# Designing a minibinder against FAM136A

How does a small protein grip a row of helices on which greasy and charged side chains sit side by side? That was the problem posed by this site on FAM136A from Euechinoidea. Leucines and methionines offered nonpolar surface, but among them lay acids, bases and glutamines, which are costly to bury without a partner.

Target sequence: MADSVSAALHECQSKVDSGMKSLLNDLDNTVLRKLQKEMYLCSARCCDQSSGDRQGCIQRCQQPAQQTEEYVQKELTDFLDRLQRCTLQCQDEAKDKIRDKMSSADEAKVRKNLEGCLIKCGDKHTAMFPALNKRLTDYVNQLL

Starting binder, 63 residues in three helices: MSKLKRKLKRMSKESKKNYKKGKKRLKKAIKALFKSKGSKELIKEIYEAMQLMPSPFKLFKKL

Backbone model:
């Protein structure tokens, strides 16, 4: 039936979703919070200058956020590109196993193998979230 | 062509389409988030874009 998705695939999807939520929460609460604090402190120092281009000084205080945005863009898209390639490989392997004449049992086997492959992709990438979170946090700490 | 083969072909095509759409949304939302220095609405948008990108988990239900 169309509603016979295994508990294992559901659990795998839930783990990926939970990892994404945790990563974004940490991005907001640590990375962005630190960048915002530094931008205010940097801007305050600009106001301590008795002459010069105060607005240009304040504008340059945005550079750490711009650098961090570029890093976050790269890291998140690289992670998701890898997950996408993993799941596409699974789909290609399933398509390669399809013959013009297949029993219902043969089709069920192809479906079960595809499911297992997708679970492996999800589990492998779920395991990478702690390292990804650490790289994002370390980048900001070293930058600031 | 078997029914399963057509379904898998559609799944792969829709997966690539969803990924492309999600990636565009993700890039825009991350840029906006860093300009605003944080926004719960933008964090939610990033999450939704990221969920769209690994759509094969959801699309498998239709096989």
């Amino acid at each position: 039936m169309a509603d016979s998705v295994s508990a294992a695939l559901h659990e795998c999807q839930s783990k990926v979703d939970s990892g994404m939520k945790s990563l974004l929460n940490d991005l907001d609460n640590t990375v962005l919070r630190k960048l915002q604090k530094e931008m205010y402190l940097c801007s305050a120092r600009c106001c301590d200058q008795s002459s010069g281009d105060r607005q240009g000084c304040i504008q340059r205080c945005q550079q750490p956020a711009q650098q961090t945005e570029e890093y976050v863009q790269k890291e998140l898209t690289d992670f998701l590109d890898r997950l996408q390639r993993c799941t596409l490989q699974c789909q290609d392997e399933a398509k390669d196993k399809i013959r013009d004449k297949m029993s219902s049992a043969d089709e069920a086997k192809v479906r079960k193998n595809l499911e297992g492959c997708l679970i492996k992709c999800g589990d492998k990438h779920t395991a990478m979230f702690p390292a990804l979170n650490k790289r994002l946090t370390d980048y900001v700490n070293q930058l600031l | 062509m078997s029914k399963l083969k057509r379904k898998l072909k559609r799944m792969s095509k829709e997966s690539k389409k969803n990924y492309k759409k999600g990636k565009k949304r993700l890039k825009k939302a991350i840029k906006a988030l860093f300009k605003s220095k944080g926004s719960k609405e933008l964090i939610k948008e990033i999450y939704e874009a990221m969920q769209l990108m690994p759509s094969p988990f959801k699309l498998f239900k239709k096989l």

Every structure and outcome here was computed, and no binding was measured. Each trial applied a pair of mutations to the running best and was compared with it. Residues belong to the binder unless identified as the target's.

1. p.Leu8Ile/p.Tyr19Phe was disfavored by the calculation. In the first helix, Leu8 had rested against target Ala94, Lys95 and Ile98, whereas isoleucine met target Gln91, Lys95 and Leu114. Phe19, lacking a hydroxyl, lost tyrosine's hydrogen bonds to target Asp81 and kept only target Gln84 as a partner. Either change could have been responsible.

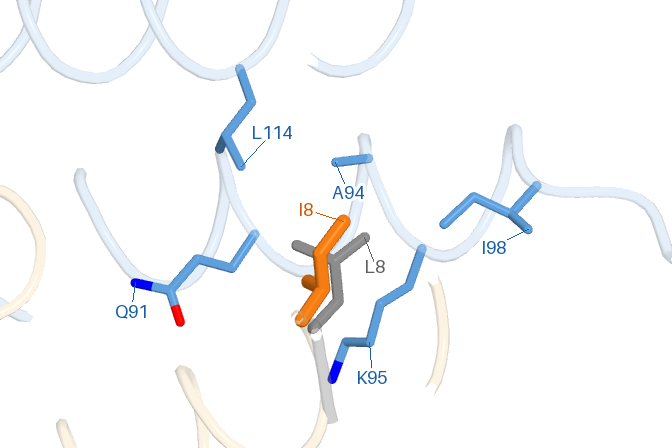
Close-up of p.Leu8Ile with target Gln91, Ala94, Lys95, Ile98 and Leu114, showing the old side chain in gray, the new in orange and target residues in blue. The close-ups each come from a single predicted structure, whose polar contacts are dashed; the text goes by what most predictions agree on, which may be fewer bonds.

2. With p.Leu4Glu/p.Phe34Asn, the modelled interface deteriorated sharply, and the binder could not be placed reliably. Leu4 had lain among target Ile98, Glu107, Val110 and Arg111, while Phe34 had covered target Leu32, Leu35, Thr68, Glu69 and Val72. Making both polar probably weakened the grip at both ends of the first helix.

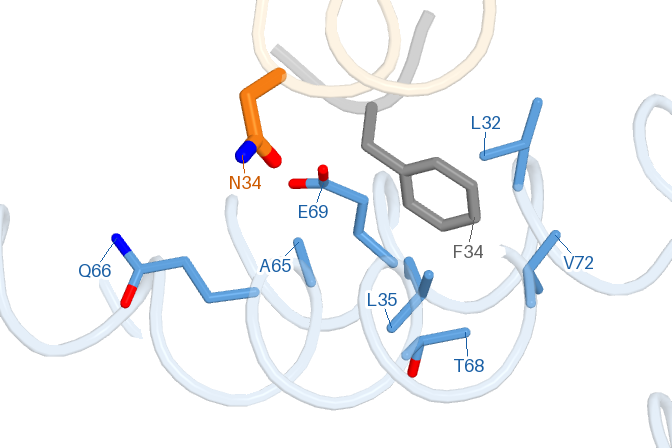
p.Phe34Asn overlaid on the earlier design's pose, with target Leu32, Leu35, Thr68, Glu69 and Val72.

3. p.Leu8Val/p.Phe34Tyr gave a poorer predicted binder. The shorter Val8 met target Gln91 and Lys95 but missed Ala94 and Ile98. Tyr34 left the phenylalanine's patch for target Ala65 and Gln66, perhaps because a hydroxyl was awkward to bury there. The salt bridge from Lys23 to target Asp81 also disappeared.

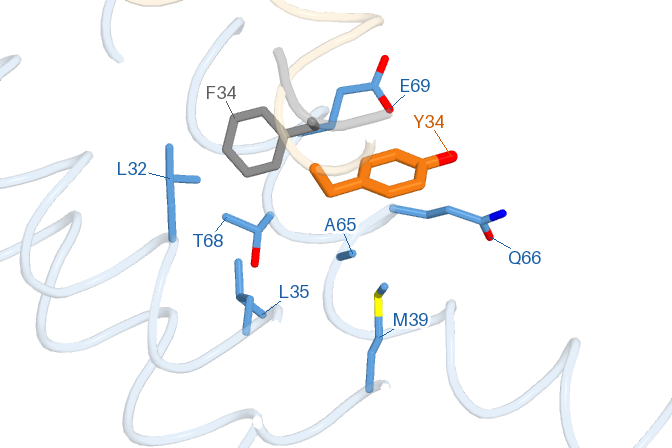
p.Phe34Tyr with target Leu32, Leu35, Ala65, Gln66 and Glu69.

4. p.Ser15Gln/p.Lys37Leu improved the modelled interface. Ser15, in the first helix, had only grazed the target; the longer glutamine hydrogen-bonded to target Gln84, Thr87 and Gln91 and leaned on target Leu88. In the following loop, Lys37 had contacted target Met39, and leucine extended this to target Leu35 and Gln36, with a backbone hydrogen bond to the latter. Each side chain seemed to match its surroundings, an amide among polar groups and a hydrocarbon beside greasy ones, though their contributions could not be separated. This became the running best.

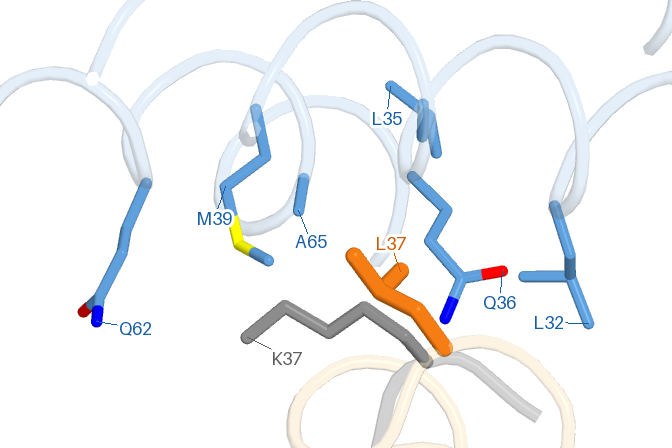
p.Lys37Leu with target Leu32, Leu35, Gln36 and Met39.

5. The calculation strongly disfavored p.Gln15Leu/p.Phe34Lys and found no dependable binding arrangement. Leucine could not reproduce Gln15's hydrogen bonds to target Gln84, Thr87 and Gln91. Lysine replaced the ring beside target Leu32, Leu35 and Val72 with a charged chain. The chemistry was plausibly mismatched at both sites.

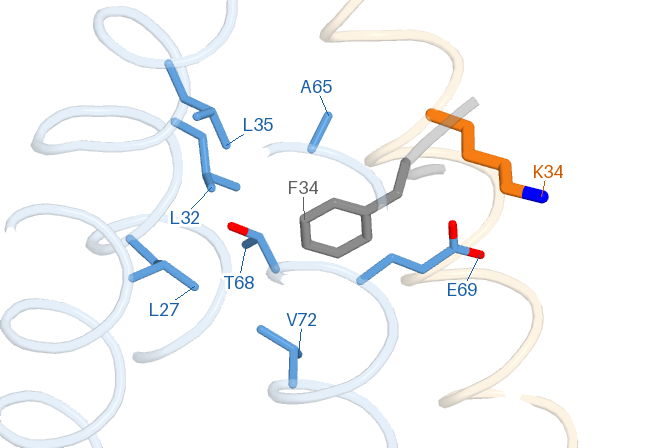
p.Phe34Lys with target Leu32, Leu35, Thr68, Glu69 and Val72.

6. A poorer predicted binder came from p.Met50Arg/p.Lys58Met. Met50, in the second helix, had nestled against target Met20, Leu24 and Leu80. Arginine gained a salt bridge to target Asp17 but let go of target Leu24, and the ion pair may not have repaid the cost of bringing charge into a greasy patch. Lys58 had only brushed target Gln13, and methionine found no lasting partner.

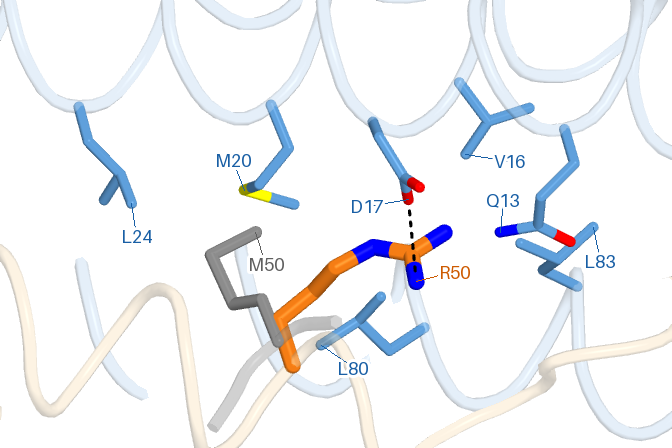
p.Met50Arg with target Asp17, Met20, Leu24 and Leu80.

7. p.Leu37Met/p.Phe57Tyr left the modelled interface about as good as before. Met37 kept leucine's neighbors and added target Leu32, but lost the backbone hydrogen bond. In the third helix, Tyr57 retained the ring's contacts with target Leu9, Cys12, Gln13 and Leu118 and hydrogen-bonded to the backbone of target Leu118 and Gly122. The extra bonds brought no net gain, possibly because they merely replaced bonds to water, and the running best stood.

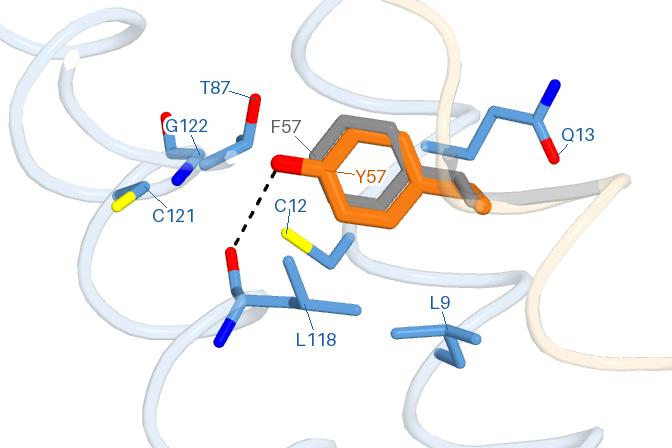
p.Phe57Tyr with target Leu9, Cys12, Gln13, Leu118 and Gly122.

8. p.Leu4Lys/p.Tyr19Asp made the modelled interface deteriorate. Lys4 held none of leucine's contacts around target Ile98 and Val110. Asp19 gave up the ring's packing and hydrogen bonds at target Leu80 and Asp81, and only skimmed target Gln84. The binder shifted, perhaps from lost nonpolar contact combined with repulsion from target Asp81.

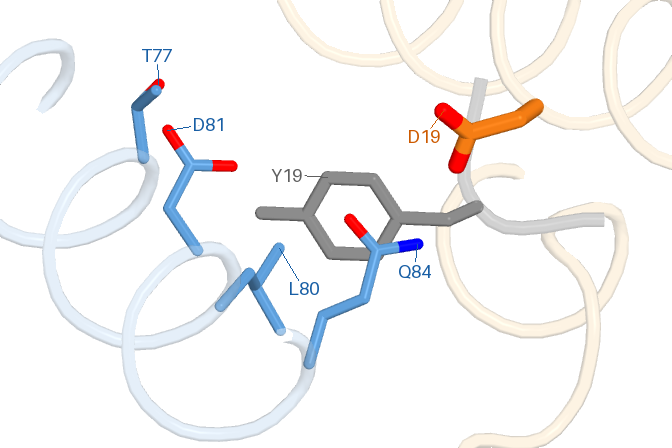
p.Tyr19Asp with target Thr77, Leu80, Asp81 and Gln84.

9. p.Gln51Glu/p.Phe60His was disfavored by the calculation. Gln51 had sat at the fringe of target Asp17, so glutamate put two negative charges close together. His60 kept phenylalanine's contacts with target Leu9, Leu114, Glu115 and Leu118 but lost target Arg111. Both the repulsion and a smaller, more polar ring among leucines were plausible costs.

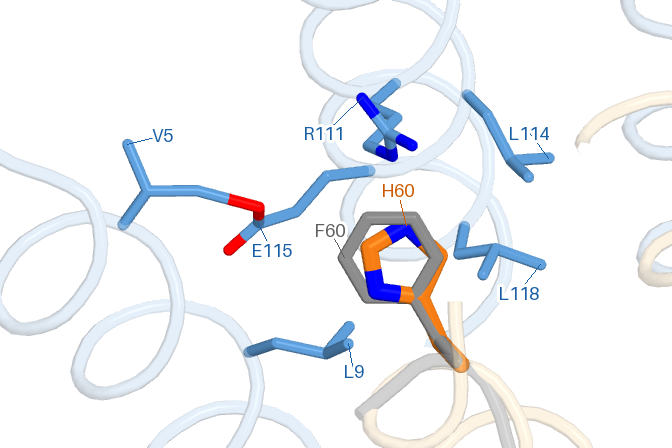
p.Phe60His with target Leu9, Arg111, Leu114, Glu115 and Leu118.

10. p.Leu8Gln/p.Lys31Asp produced a much poorer predicted binder, whose position on the target was uncertain. Leu8 had lain against target Ala94 and Lys95, and Lys31 against target Glu69. The pair presumably sacrificed a nonpolar contact while setting one acid next to another.

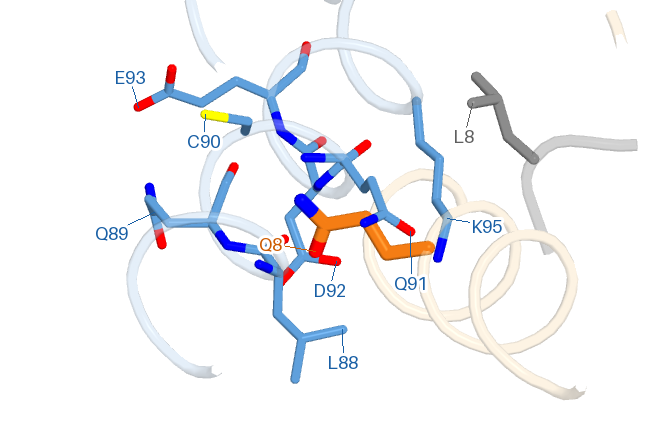
p.Leu8Gln superimposed on the earlier design's pose, with target Leu88, Gln91, Asp92 and Lys95.

11. The calculation favored p.Tyr47Phe/p.Pro56Ala. In the second helix, Phe47 kept tyrosine's contacts with target Met20, Lys21 and Leu24 and added target Asp17. Nearby, Gln51 now hydrogen-bonded to that aspartate, and Met50 reached target Leu76. Ala56 touched target Thr87 just as proline had. Shedding a hydroxyl may have let the second helix settle closer, or alanine may have eased the start of the third. Both mutations were carried into the running best.

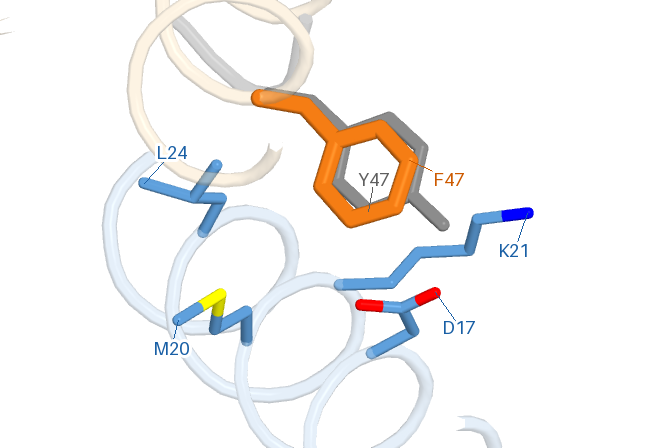
p.Tyr47Phe with target Asp17, Met20, Lys21 and Leu24.

12. With p.Tyr19Phe/p.Phe34Ala, the modelled interface deteriorated. Phe19 stayed against target Leu80, Asp81 and Gln84, without tyrosine's hydrogen bonds. Ala34 made only a backbone hydrogen bond to target Glu69. Ile30 and Leu33 picked up contacts with that glutamate, but these may not have made up for losing the ring at position 34.

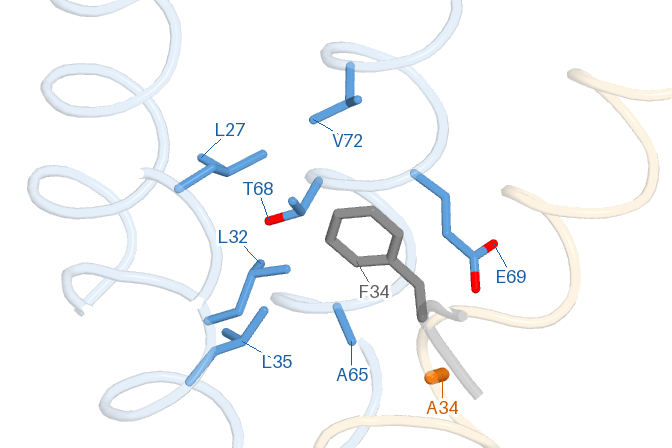
p.Phe34Ala with target Leu32, Leu35, Thr68, Glu69 and Val72.

13. p.Ser2Trp/p.Ala56Trp yielded a poorer predicted binder. Ser2 had hovered near the target's loop at Ile98 to Asp100, where tryptophan made no persistent contact. Trp56 added target Leu9 and Leu118 to alanine's contact with target Thr87, but Gln51 lost its hold on target Asp17. The bulky ring may have disturbed the neighboring fit.

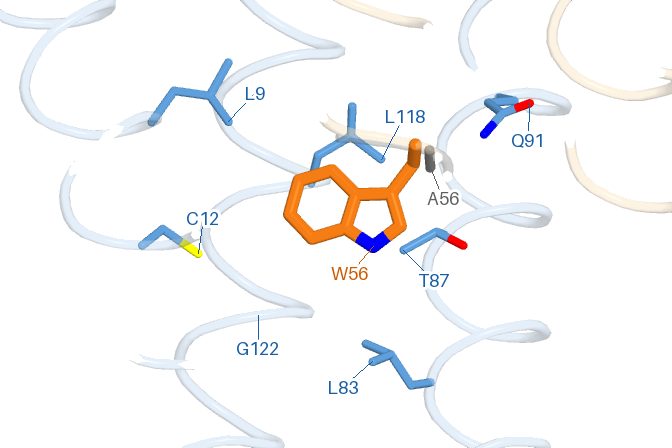
p.Ala56Trp with target Leu9, Thr87 and Leu118.

14. The calculation was essentially indifferent to p.Phe34Val/p.Lys58Arg. Val34 traded the phenylalanine's patch for target Gln62, Ala65 and Gln66, while Leu37 reached target Leu32. Arg58, like lysine, only brushed target Gln13. The aromatic ring at 34 thus appeared replaceable, although the contacts did not clearly explain why this pair fared better than the one containing alanine. Neither mutation was kept.

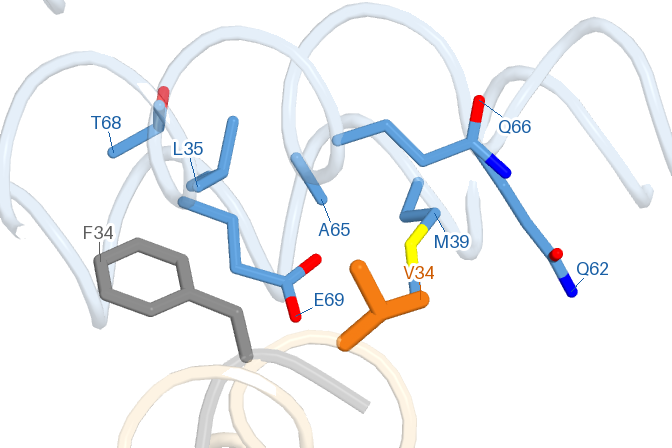
p.Phe34Val with target Leu35, Gln62, Ala65 and Gln66.

15. p.Ser36Gln/p.Leu37Tyr gave a comparable predicted binder and was not carried forward. Ser36 had been marginally close to target Gln36, and glutamine formed no stable contact. Tyr37 covered target Leu35, Gln36 and Met39, as leucine had, plus target Leu32. Together with the methionine variant, this suggested room for various large, uncharged side chains.

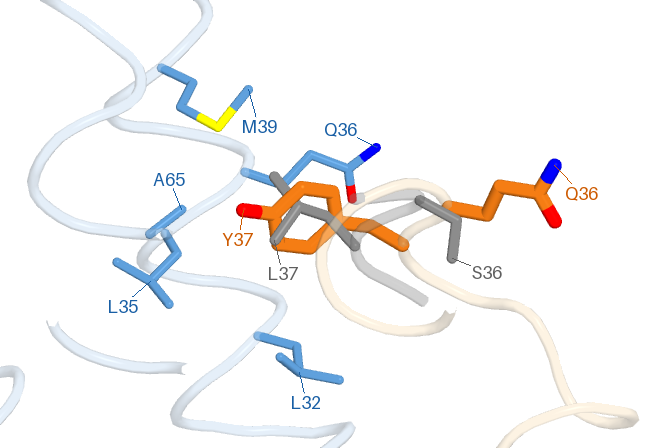
p.Ser36Gln/p.Leu37Tyr with target Leu32, Leu35, Gln36 and Met39.

16. After p.Tyr19Phe/p.Ile43Leu, the modelled interface held roughly level, leaving the running best in place. Leu43 met target Asp28 as isoleucine had. Phe19 lost the hydrogen bonds to target Asp81 but preserved the packing against it and target Leu80 and Gln84. The ring therefore seemed to matter more than its hydroxyl, casting suspicion on the partner mutations in trials 1 and 12.

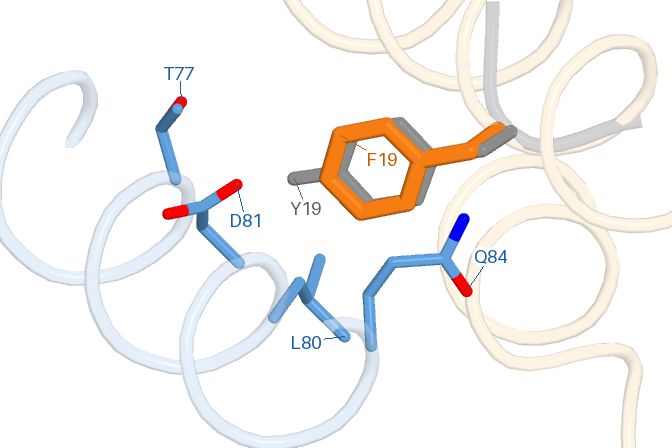
p.Tyr19Phe with target Thr77, Leu80, Asp81 and Gln84.

17. p.Leu8Ile/p.Leu33His was disfavored by the calculation. Ile8 again swapped target Ala94 for Gln91, and Ser12 lost its hydrogen bond to target Lys95. His33 made only glancing contact with target Leu32, where leucine had packed. Isoleucine's branch near the backbone may have fitted less well, though the histidine could also have been the cause.

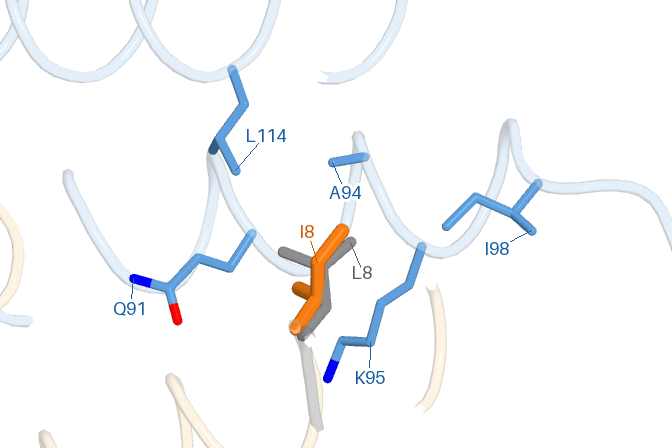
p.Leu8Ile with target Gln91, Ala94, Lys95 and Ile98.

18. p.Phe47Trp/p.Leu63Ser resulted in a poorer predicted binder. Trp47 touched the same residues as phenylalanine, target Asp17, Met20, Lys21 and Leu24, while Met50 lost target Leu76. Ser63 dropped the terminal leucine's faint contact with target Arg111 and Leu114. The larger ring may have propped the second helix away, but the contacts offered little explanation.

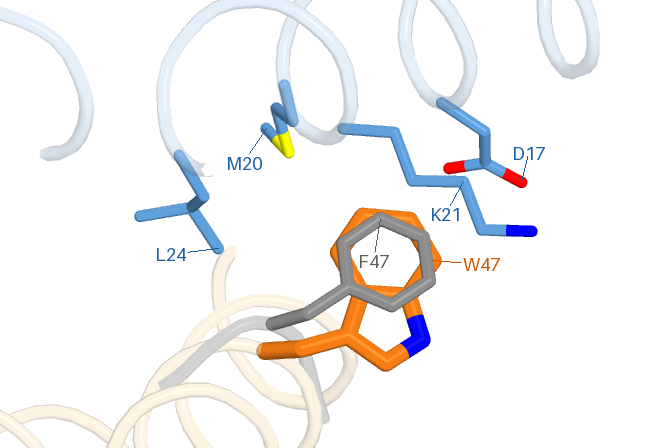
p.Phe47Trp with target Asp17, Met20, Lys21 and Leu24.

The best design overall came from trial 11 and carried p.Ser15Gln/p.Lys37Leu/p.Tyr47Phe/p.Pro56Ala. It was a better predicted binder than the starting design, with a confidently modelled interface.

Final sequence: MSKLKRKLKRMSKEQKKNYKKGKKRLKKAIKALFKSLGSKELIKEIFEAMQLMPSAFKLFKKL

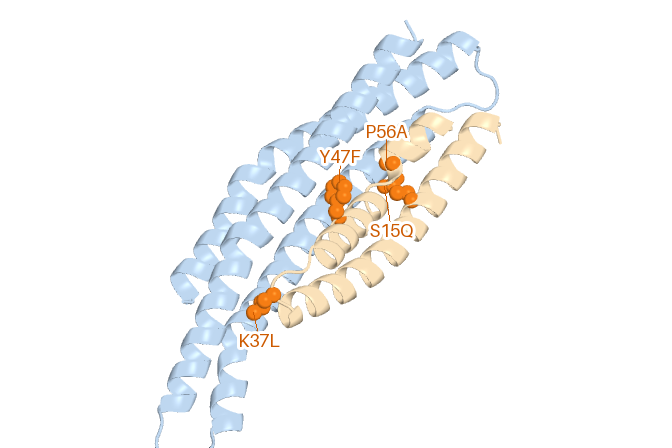
The whole final complex, with the target in pale blue, the binder in pale orange and side chains that differ from the start as orange spheres.

Because mutations came in pairs, the lessons for single positions remain inferences. Along the first helix, the predictions favored leucine at binder positions 4 and 8, facing the target's stretch from Ala94 to Val110, and glutamine at 15, within reach of target Gln84, Thr87 and Gln91. Position 19 suited an aromatic ring over target Leu80 and Gln84, with the hydroxyl optional. Position 34 suited phenylalanine, with valine also tolerated, and 37 accepted leucine, methionine or tyrosine beside target Leu35 and Met39.

On the other helices, the predictions favored Phe47 and Met50 against target Met20 and Leu24, neutral Gln51 beside target Asp17, and a small residue at 56. Phenylalanine or tyrosine at 57 and phenylalanine at 60 covered target Leu9 and Leu118.

The calculation disfavored designs with polar or charged replacements at binder positions 4, 8, 33, 34, 50 and 60, acids next to target Asp17, Glu69 or Asp81, and tryptophan at 47 or 56. Overall, it favored nonpolar side chains of fitting size on the greasy patches, with neutral hydrogen-bonding groups where polar partners were within reach.